The target is a DUF2726 domain-containing protein: MLSSYGEIKIHEVLENAGLPFSEEYEFPDLCGHCNVPLRFDFCVFDDVGDIDFLIEMNGEQHYRPIKKFGGQKAFNRQRENDVKKRRYCLEHGIKLVTIPYYDEGKISYDYIMRAAGYK

The starting binder is a nanobody of 121 residues: QVQLVESGGGLVQPGGSLRLSCAASGFLFEYDLINWVRQPPGKGLEWVSDIILSDGTTTYVDSVEGRFTIIRDNDKKMVYLQMTSLKTEDTAVYYCAKDGAIILQRVLGHEGQGTQVTVSS

Structure prediction before any mutation:
């Protein structure tokens, strides 16, 4: 997966803050089409190593079909996957921070922590 | 300031219909996505449906598909949830939320109290 400007910015914020995190985080029981594991862009851990919150950087292709990303068919699959991810997090009490592409220029430590419910 | 205010809830018998409203103020951009979520009594939030405001594309959780319809009215800055064939398990407080506003069993940045739907004999 290509790293977007938003993903690079999130990575920098997390590193500069000294927060423990992993990229492309998966759960064994969360799969999409053809049993392919679904991935979250970032998983931030708390002081004891448990999940604190997940982060998704949602590019424009999450909001409309884009030909270079596979058009309508890929968009429909993306939407199905996005729904599964949201539902999984709600059902398991997991924080999911979704950052839309139009907020890419606003990404900061304060932005992320407020979205995660700490402000 | 951006606000989303729910209304239209009420008491209805099983098999009945209700239409919920989500009034947006402070401006929604063409590319926003609006969710409907609900909280049944004593339970956590459940995602119900969403709509992409730019093209009207909708998605529903399986348990409401064919019974609920999400509708936009760009002129009035409104999103609706048309509910039909209501069941007792649809009883919940319903919230509308823009993308990214749902976290930790809460709807963040939301000023409204939601709207109560009660389906009872």
């Amino acid at each position: 997966m290509l790293s977007s400007y938003g993903e690079i910015k999130i990575h920098e914020v997390l590193e500069n803050a000294g927060l423990p995190f992993s990229e492309e985080y998966e759960f064994p029981d969360l799969c999409g089409h053809c049993n392919v594991p679904l991935r979250f862009d970032f998983c931030v851990f708390d002081d004891v190593g448990d999940i604190d919150f997940l982060i998704e950087m949602n590019g424009e292709q999450h909001y409309r079909p884009i030909k270079k990303f596979g058009g309508q068919k890929a968009f429909n699959r993306q939407r199905e996957n996005d729904v599964k991810k949201r539902r999984y997090c709600l059902e398991h009490g997991i924080k999911l921070v979704t950052i839309p592409y139009y907020d890419e220029g606003k990404i900061s430590y304060d932005y992320i922590m407020r979205a995660a419910g700490y402000k | 300031q951006v606000q989303l205010v729910e209304s239209g809830g009420g008491l209805v018998q099983p098999g009945g219909s209700l239409r919920l409203s989500c009034a947006a103020s402070g401006f929604l951009f063409e590319y926003d996505l609006i969710n409907w979520v609900r909280q049944p009594p004593g339970k956590g939030l459940e995602w119900v449906s969403d709509i992409i405001l730019s093209d009207g594309t909708t998605t529903y959780v399986d348990s409401v598909e064919g019974r609920f319809t999400i509708i936009r009215d760009n002129d009035k800055k409104m999103v609706y949830l048309q509910m039909t064939s209501l069941k007792t398990e649809d009883t919940a407080v319903y919230y509308c939320a823009k993308d990214g506003a749902i976290i930790l069993q809460r709807v963040l940045g939301h000023e409204g109290q939601g709207t109560q739907v009660t389906v009872s004999s």

The site is largely helical. It offers positive charges (Arg64, Arg79, Arg86, Arg87, Lys95), aromatic rings (Tyr63, Phe75, Tyr101, Tyr102) and aliphatic side chains (Val83, Leu90, Ile94, Val97). Numbering runs sequentially along each chain, without an antibody scheme.

All structures and binding changes here are computed predictions, not laboratory observations. Each design is built on the current lead and compared with it, beginning with the starting nanobody, which has no reliable placement on the target.

## Design 1: positions 33, 58 and 105

For this binder, glutamine in place of Leu33, serine in place of Thr58 and glutamate in place of Gln105 are together predicted to hinder binding. The surface becomes more polar, but neither version docks convincingly, so no contact explains the loss.

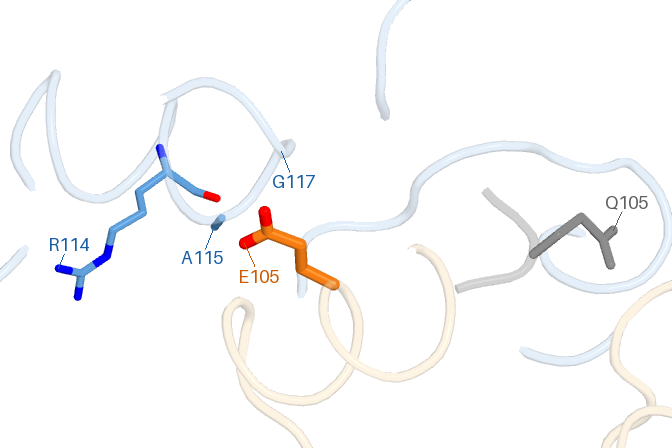
Glutamate in place of Gln105 near target Arg114, Ala115 and Gly117, with the old binder laid onto the new pose (old side chain gray, new one orange, target residues blue). Throughout, dashed lines are the polar contacts of just the one model drawn; a bond that most other predictions lack is treated as absent in the text.

## Design 2: position 105

Glutamate in place of the binder's Gln105, alone, gives weaker predicted binding than the current lead. The mutation adds a negative charge with little change in shape, and the placement remains uncertain.

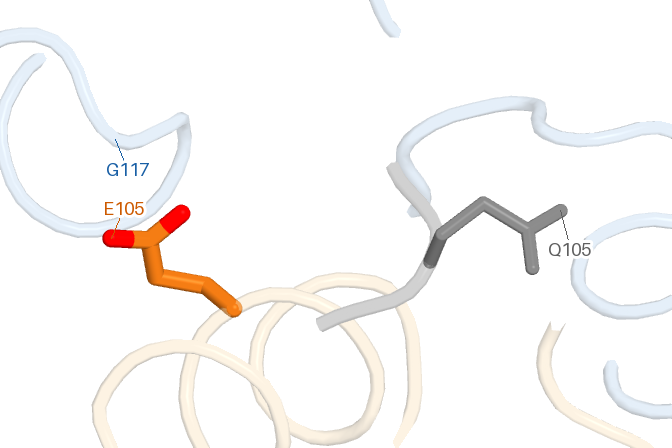
Glutamate in place of Gln105 near target Gly117, with the old binder overlaid on the new pose.

## Design 3: position 59

With glycine in place of its Thr59, the binder is expected to bind less tightly. Glycine removes the side chain and loosens the backbone, though without a dependable pose either is only a possible cause.

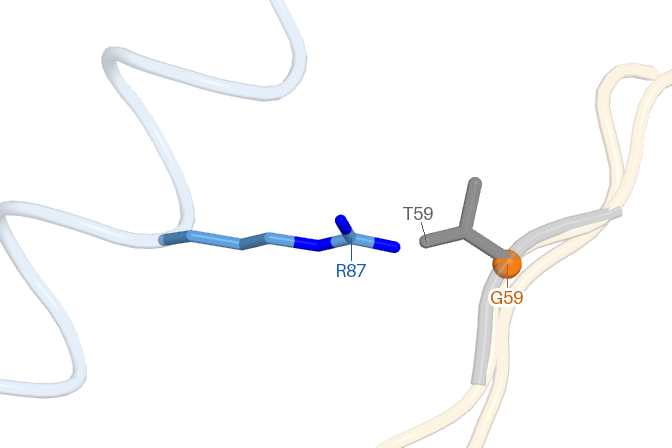
Glycine in place of Thr59 near target Arg87, with the old binder overlaid.

## Design 4: position 32

With asparagine in place of the binder's Asp32, predicted affinity decreases relative to the current lead. This removes a charge while keeping the size, and no clear interface emerges.

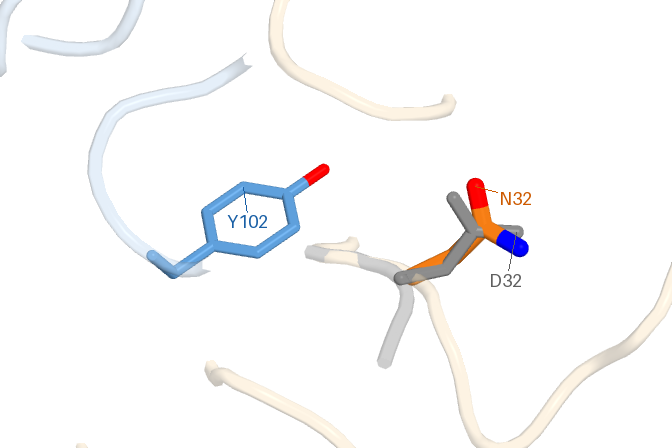
Asparagine in place of Asp32 near target Tyr102, with the old binder overlaid.

## Design 5: position 32

Here glutamate in place of the binder's Asp32 lowers predicted binding. The charge stays, on a side chain one carbon longer. Together with design 4, this suggests that both the charge and short reach of aspartate matter, although the pose is still unresolved.

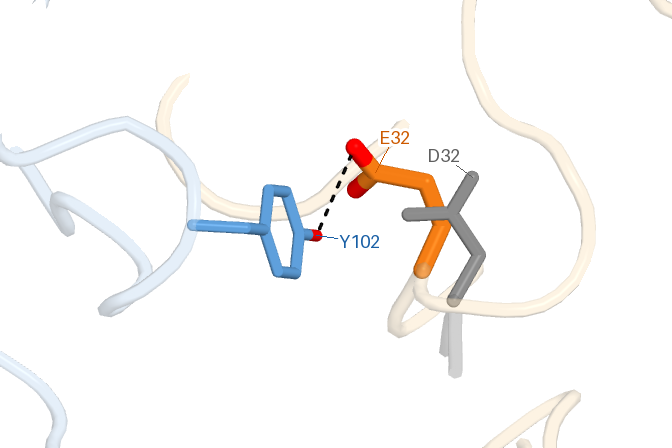
Glutamate in place of Asp32 near target Tyr102.

## Design 6: positions 54, 100 and 104

For this binder, tryptophan in place of Ser54, leucine in place of Gly100 and serine in place of Leu104 hinder modelled binding. Hydrophobic bulk arrives at two positions and leaves a third. No settled pose results, and the effects cannot be separated.

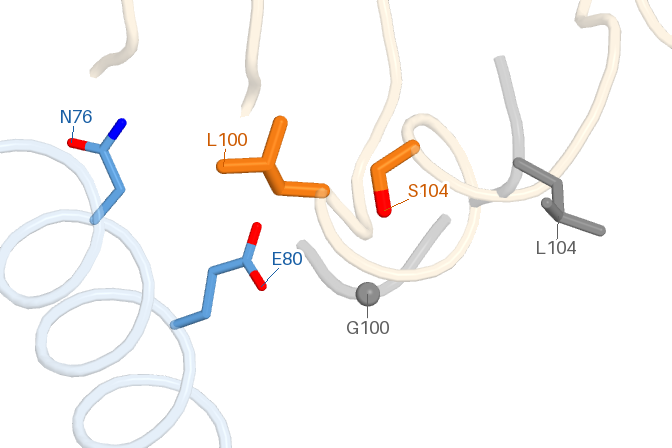
Leucine in place of Gly100 and serine in place of Leu104 near target Asn76 and Glu80, with the old binder overlaid.

## Design 7: positions 57, 59 and 105

A binder with tryptophan in place of Thr57, phenylalanine in place of Thr59 and serine in place of Gln105 is roughly equivalent to the current lead in predicted binding. The added aromatic surface brings no definite placement, and the mutations are not kept.

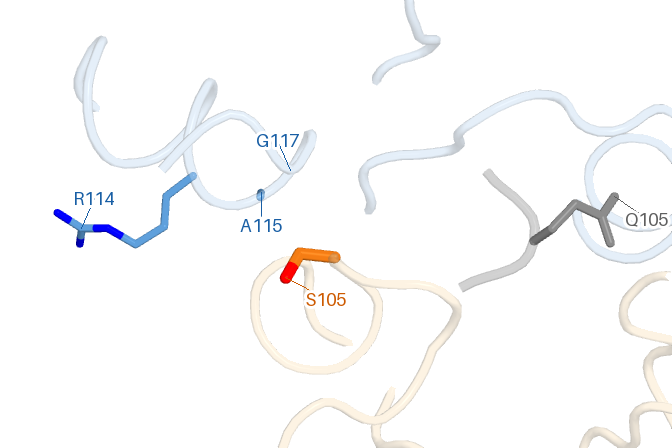
Serine in place of Gln105 near target Arg114, Ala115 and Gly117, with the old binder overlaid.

## Design 8: positions 50, 58 and 59

With glutamine in place of Asp50 and tyrosine in place of both Thr58 and Thr59, the binder is expected to bind less tightly. It loses an acid and gains two rings, but its position is too uncertain to tie the loss to contacts.

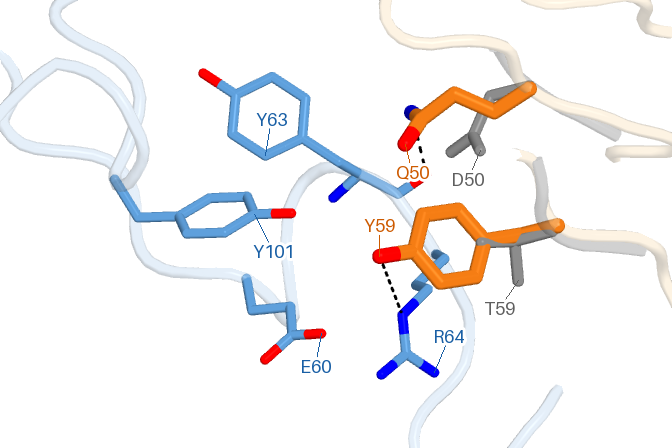
Tyrosine in place of Thr59 and glutamine in place of Asp50 near target Glu60, Tyr63, Arg64 and Tyr101, with the old binder overlaid.

## Design 9: positions 32, 54 and 103

With serine in place of Asp32, aspartate in place of Ser54 and glutamate in place of Ile103, the binder's computed affinity decreases. Extra net negative charge does not settle it on this arginine-rich site. The starting nanobody remains the current lead.

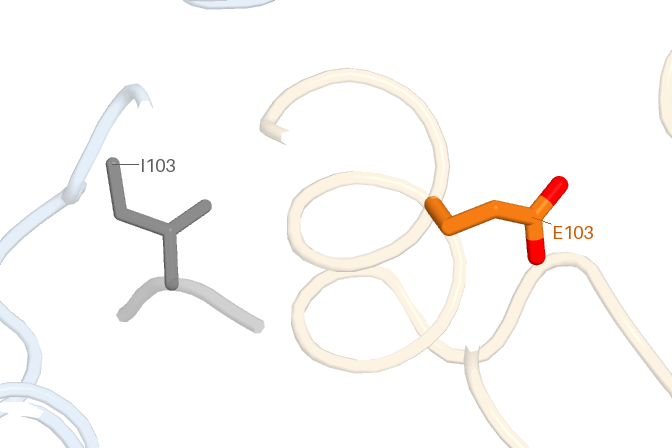
Glutamate in place of Ile103, with the old binder overlaid and no target residue close enough to draw.

## Design 10: positions 31, 100 and 109

Here aspartate in place of Tyr31, leucine in place of Gly100 and aspartate in place of Gly109 greatly raise predicted binding. The binder now takes a well-defined pose.

Its Asp31, in the first binding loop, forms a salt bridge with target Arg64, hydrogen-bonds to Tyr101 and rests against Tyr102. A carboxylate suits this spot because arginine and tyrosine both donate hydrogen bonds, and arginine supplies the opposite charge. In the binder's third loop, Leu100 lies against target Arg86, whose long side chain offers packing surface. The binder's Asp109 makes no lasting contact.

Asp31 is a plausible contributor, but no mutation is isolated, and Leu100 also appears in the losing design 6. All three carry forward in the new lead.

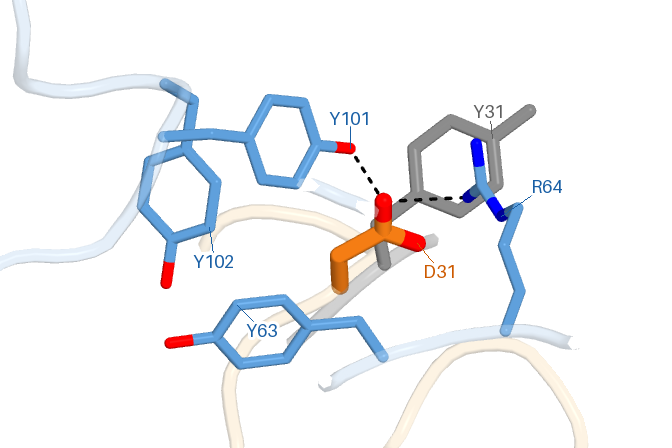
Aspartate in place of Tyr31 among target Tyr63, Arg64, Tyr101 and Tyr102.

## Design 11: position 33

For this binder, isoleucine in place of Leu33 helps predicted binding. Leucine only grazes target Tyr63, Arg79 and Arg86, whereas isoleucine packs against Tyr63. Elsewhere, the binder's framework residue Trp47 gains contact with target Leu90.

Leucine and isoleucine are isomers, so the gain probably comes from shape: branching closer to the backbone may fit the tyrosine better. This design becomes the current lead.

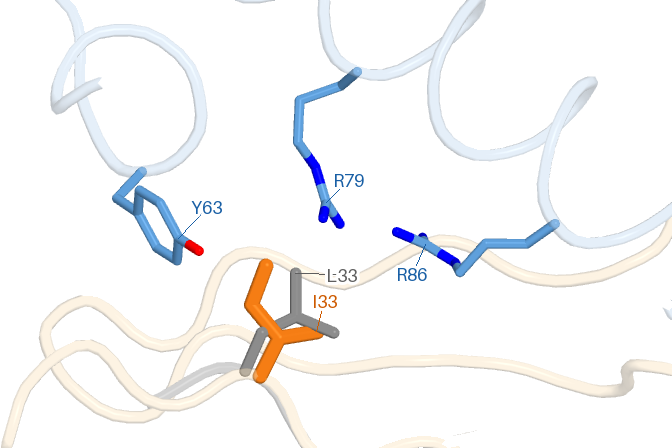
Isoleucine in place of Leu33 near target Tyr63, Arg79 and Arg86.

## Design 12: positions 35, 58 and 59

Against the current lead, glutamine in place of Asn35, glutamate in place of Thr58 and aspartate in place of Thr59 give far weaker predicted binding. The defined pose is lost.

In the lead, the binder's Asn35 hydrogen-bonds to target Arg86. Its Thr59 hydrogen-bonds to target Arg79 and touches Val83, while its Thr58 only brushes that arginine. Acids might look attractive here, but aspartate lacks threonine's methyl group, and glutamine may overreach where asparagine fits. Any of the three mutations could be responsible.

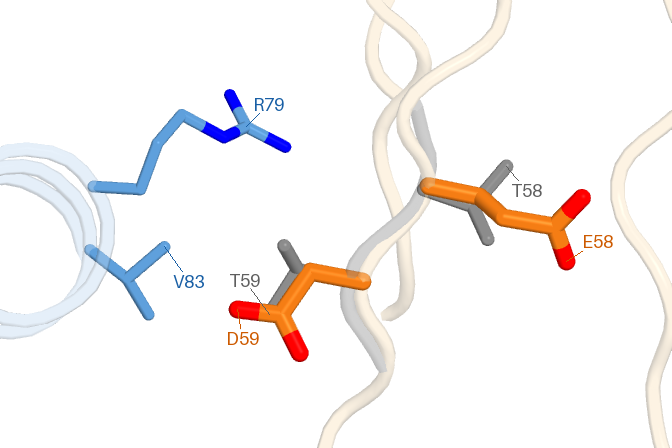
Aspartate in place of Thr59 and glutamate in place of Thr58 near target Arg79 and Val83, with the variant laid onto the earlier pose.

## Design 13: position 33

With methionine in place of Ile33, the binder is expected to bind much less tightly. Methionine still meets target Tyr63, and the binder even gains contacts, from its Thr57 to target Phe75 and from its Leu100 to target Leu90.

The contacts therefore do not explain the loss. Since isoleucine outperforms both leucine and methionine, one inference is that this position prefers a less flexible, beta-branched side chain. Ile33 stays.

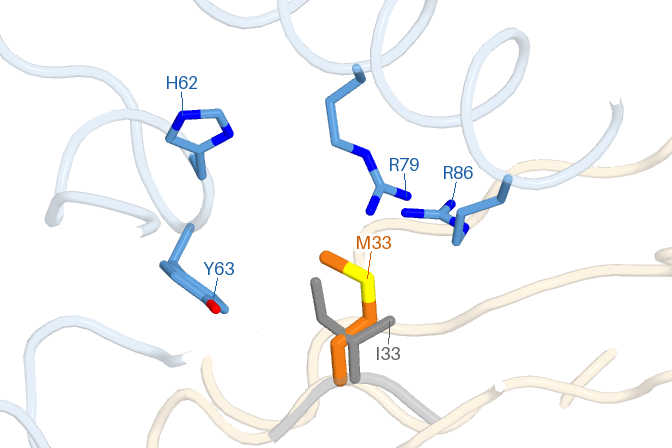
Methionine in place of Ile33 near target His62, Tyr63, Arg79 and Arg86.

## Design 14: positions 29, 31 and 59

With valine in place of Phe29, lysine in place of Asp31 and tryptophan in place of Thr59, the binder's predicted affinity decreases relative to the current lead.

Valine keeps phenylalanine's contact with target Tyr102. Lysine also leans on that ring, but gives up aspartate's salt bridge to target Arg64, hydrogen bond to Tyr101 and packing on Tyr63. Tryptophan spreads across target Arg79, Glu80 and Val83, without threonine's hydrogen bond to Arg79. The new packing seems not to repay the lost polar bonds, though the mutations cannot be judged separately.

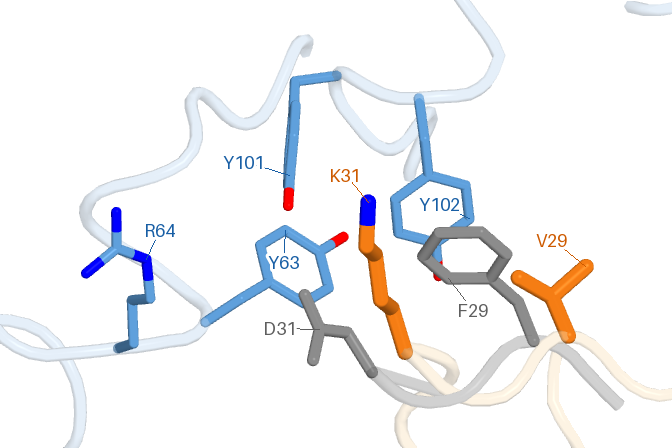
Lysine in place of Asp31 and valine in place of Phe29 near target Tyr63, Arg64, Tyr101 and Tyr102.

## Design 15: positions 29, 31 and 33

Here arginine in place of Phe29, serine in place of Asp31 and methionine in place of Ile33 sharply lower predicted binding. The binder shifts, and its positions 29 and 31 lose their hold on target Tyr63, Arg64, Tyr101 and Tyr102. Methionine no longer packs against target Tyr63 and only skims Arg86, which also loses its hydrogen bond with the binder's Asn35.

Methionine alone is already costly in design 13, so the share of the other two mutations is unclear. The lead is unchanged.

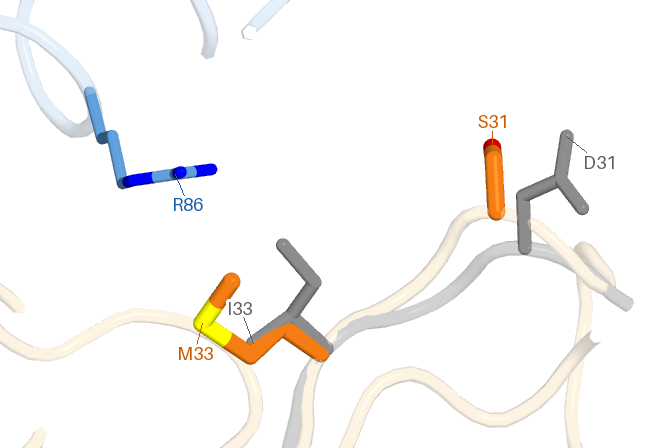
Serine in place of Asp31 and methionine in place of Ile33 near target Arg86, with the old binder overlaid on the new pose.

## Design 16: positions 50, 100 and 104

For this binder, glutamate in place of Asp50, valine in place of Leu100 and methionine in place of Leu104 severely hinder predicted binding, and no reliable pose remains.

In the current lead, the binder's Asp50 forms salt bridges with target Arg79 and Arg86. Its Leu100 sits against that same Arg86, and its Leu104 covers target Gly93, Ile94 and Lys95. Each mutation preserves chemical class while altering length or branching, which suggests that geometry matters at one or more of these positions.

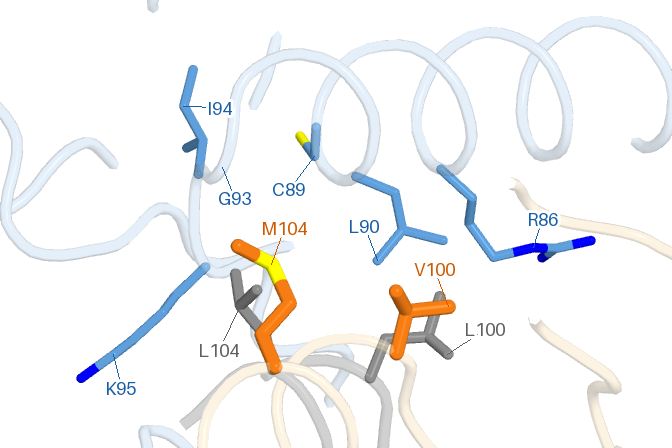
Methionine in place of Leu104 and valine in place of Leu100 near target Arg86, Leu90, Gly93, Ile94 and Lys95, with the variant laid onto the earlier pose.

## What the predictions favor

The best overall is design 11, with far stronger predicted binding than the start. It carries aspartate in place of Tyr31, isoleucine in place of Leu33, leucine in place of Gly100 and aspartate in place of Gly109.

Its sequence is: QVQLVESGGGLVQPGGSLRLSCAASGFLFEDDIINWVRQPPGKGLEWVSDIILSDGTTTYVDSVEGRFTIIRDNDKKMVYLQMTSLKTEDTAVYYCAKDLAIILQRVLDHEGQGTQVTVSS

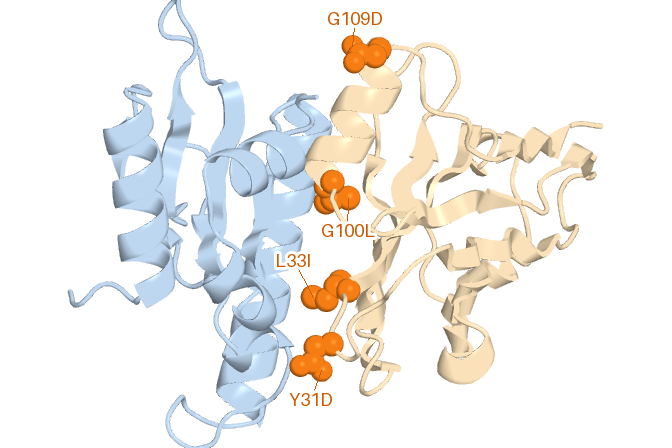
The whole final complex, with the target pale blue, the binder pale orange and side chains that differ from the start as orange spheres.

The predictions favor short acidic or polar side chains facing the target's arginines. The binder's Asp31 pairs with target Arg64, and its Asp50 with target Arg79 and Arg86. Its Thr59 and Asn35 add hydrogen bonds to those last two arginines, and its Asp32 adds one to target Tyr102.

Around these bonds, they favor well-fitted hydrophobic groups. The binder's Ile33 and Ile52 meet target Tyr63, its Phe29 meets target Tyr102, and its framework Val37, Leu45 and Trp47 gather around target Leu90. In the third loop, Leu100 rests on target Arg86, while the binder's Ala101, Ile102 and Leu104 cover the target around Lys95 and Ala115. Its Gln105 hydrogen-bonds to that lysine.

The clearest thing to avoid is methionine at binder position 33. With less certainty, because the mutations come in groups, the predictions also disfavor removing the acid at 31, lengthening the side chains at 35 or 50, placing acids at 58 and 59, and reshaping the leucines at 100 and 104. They favor negative charge where it can reach an arginine, and hydrophobic side chains whose shape fits the surface beside it.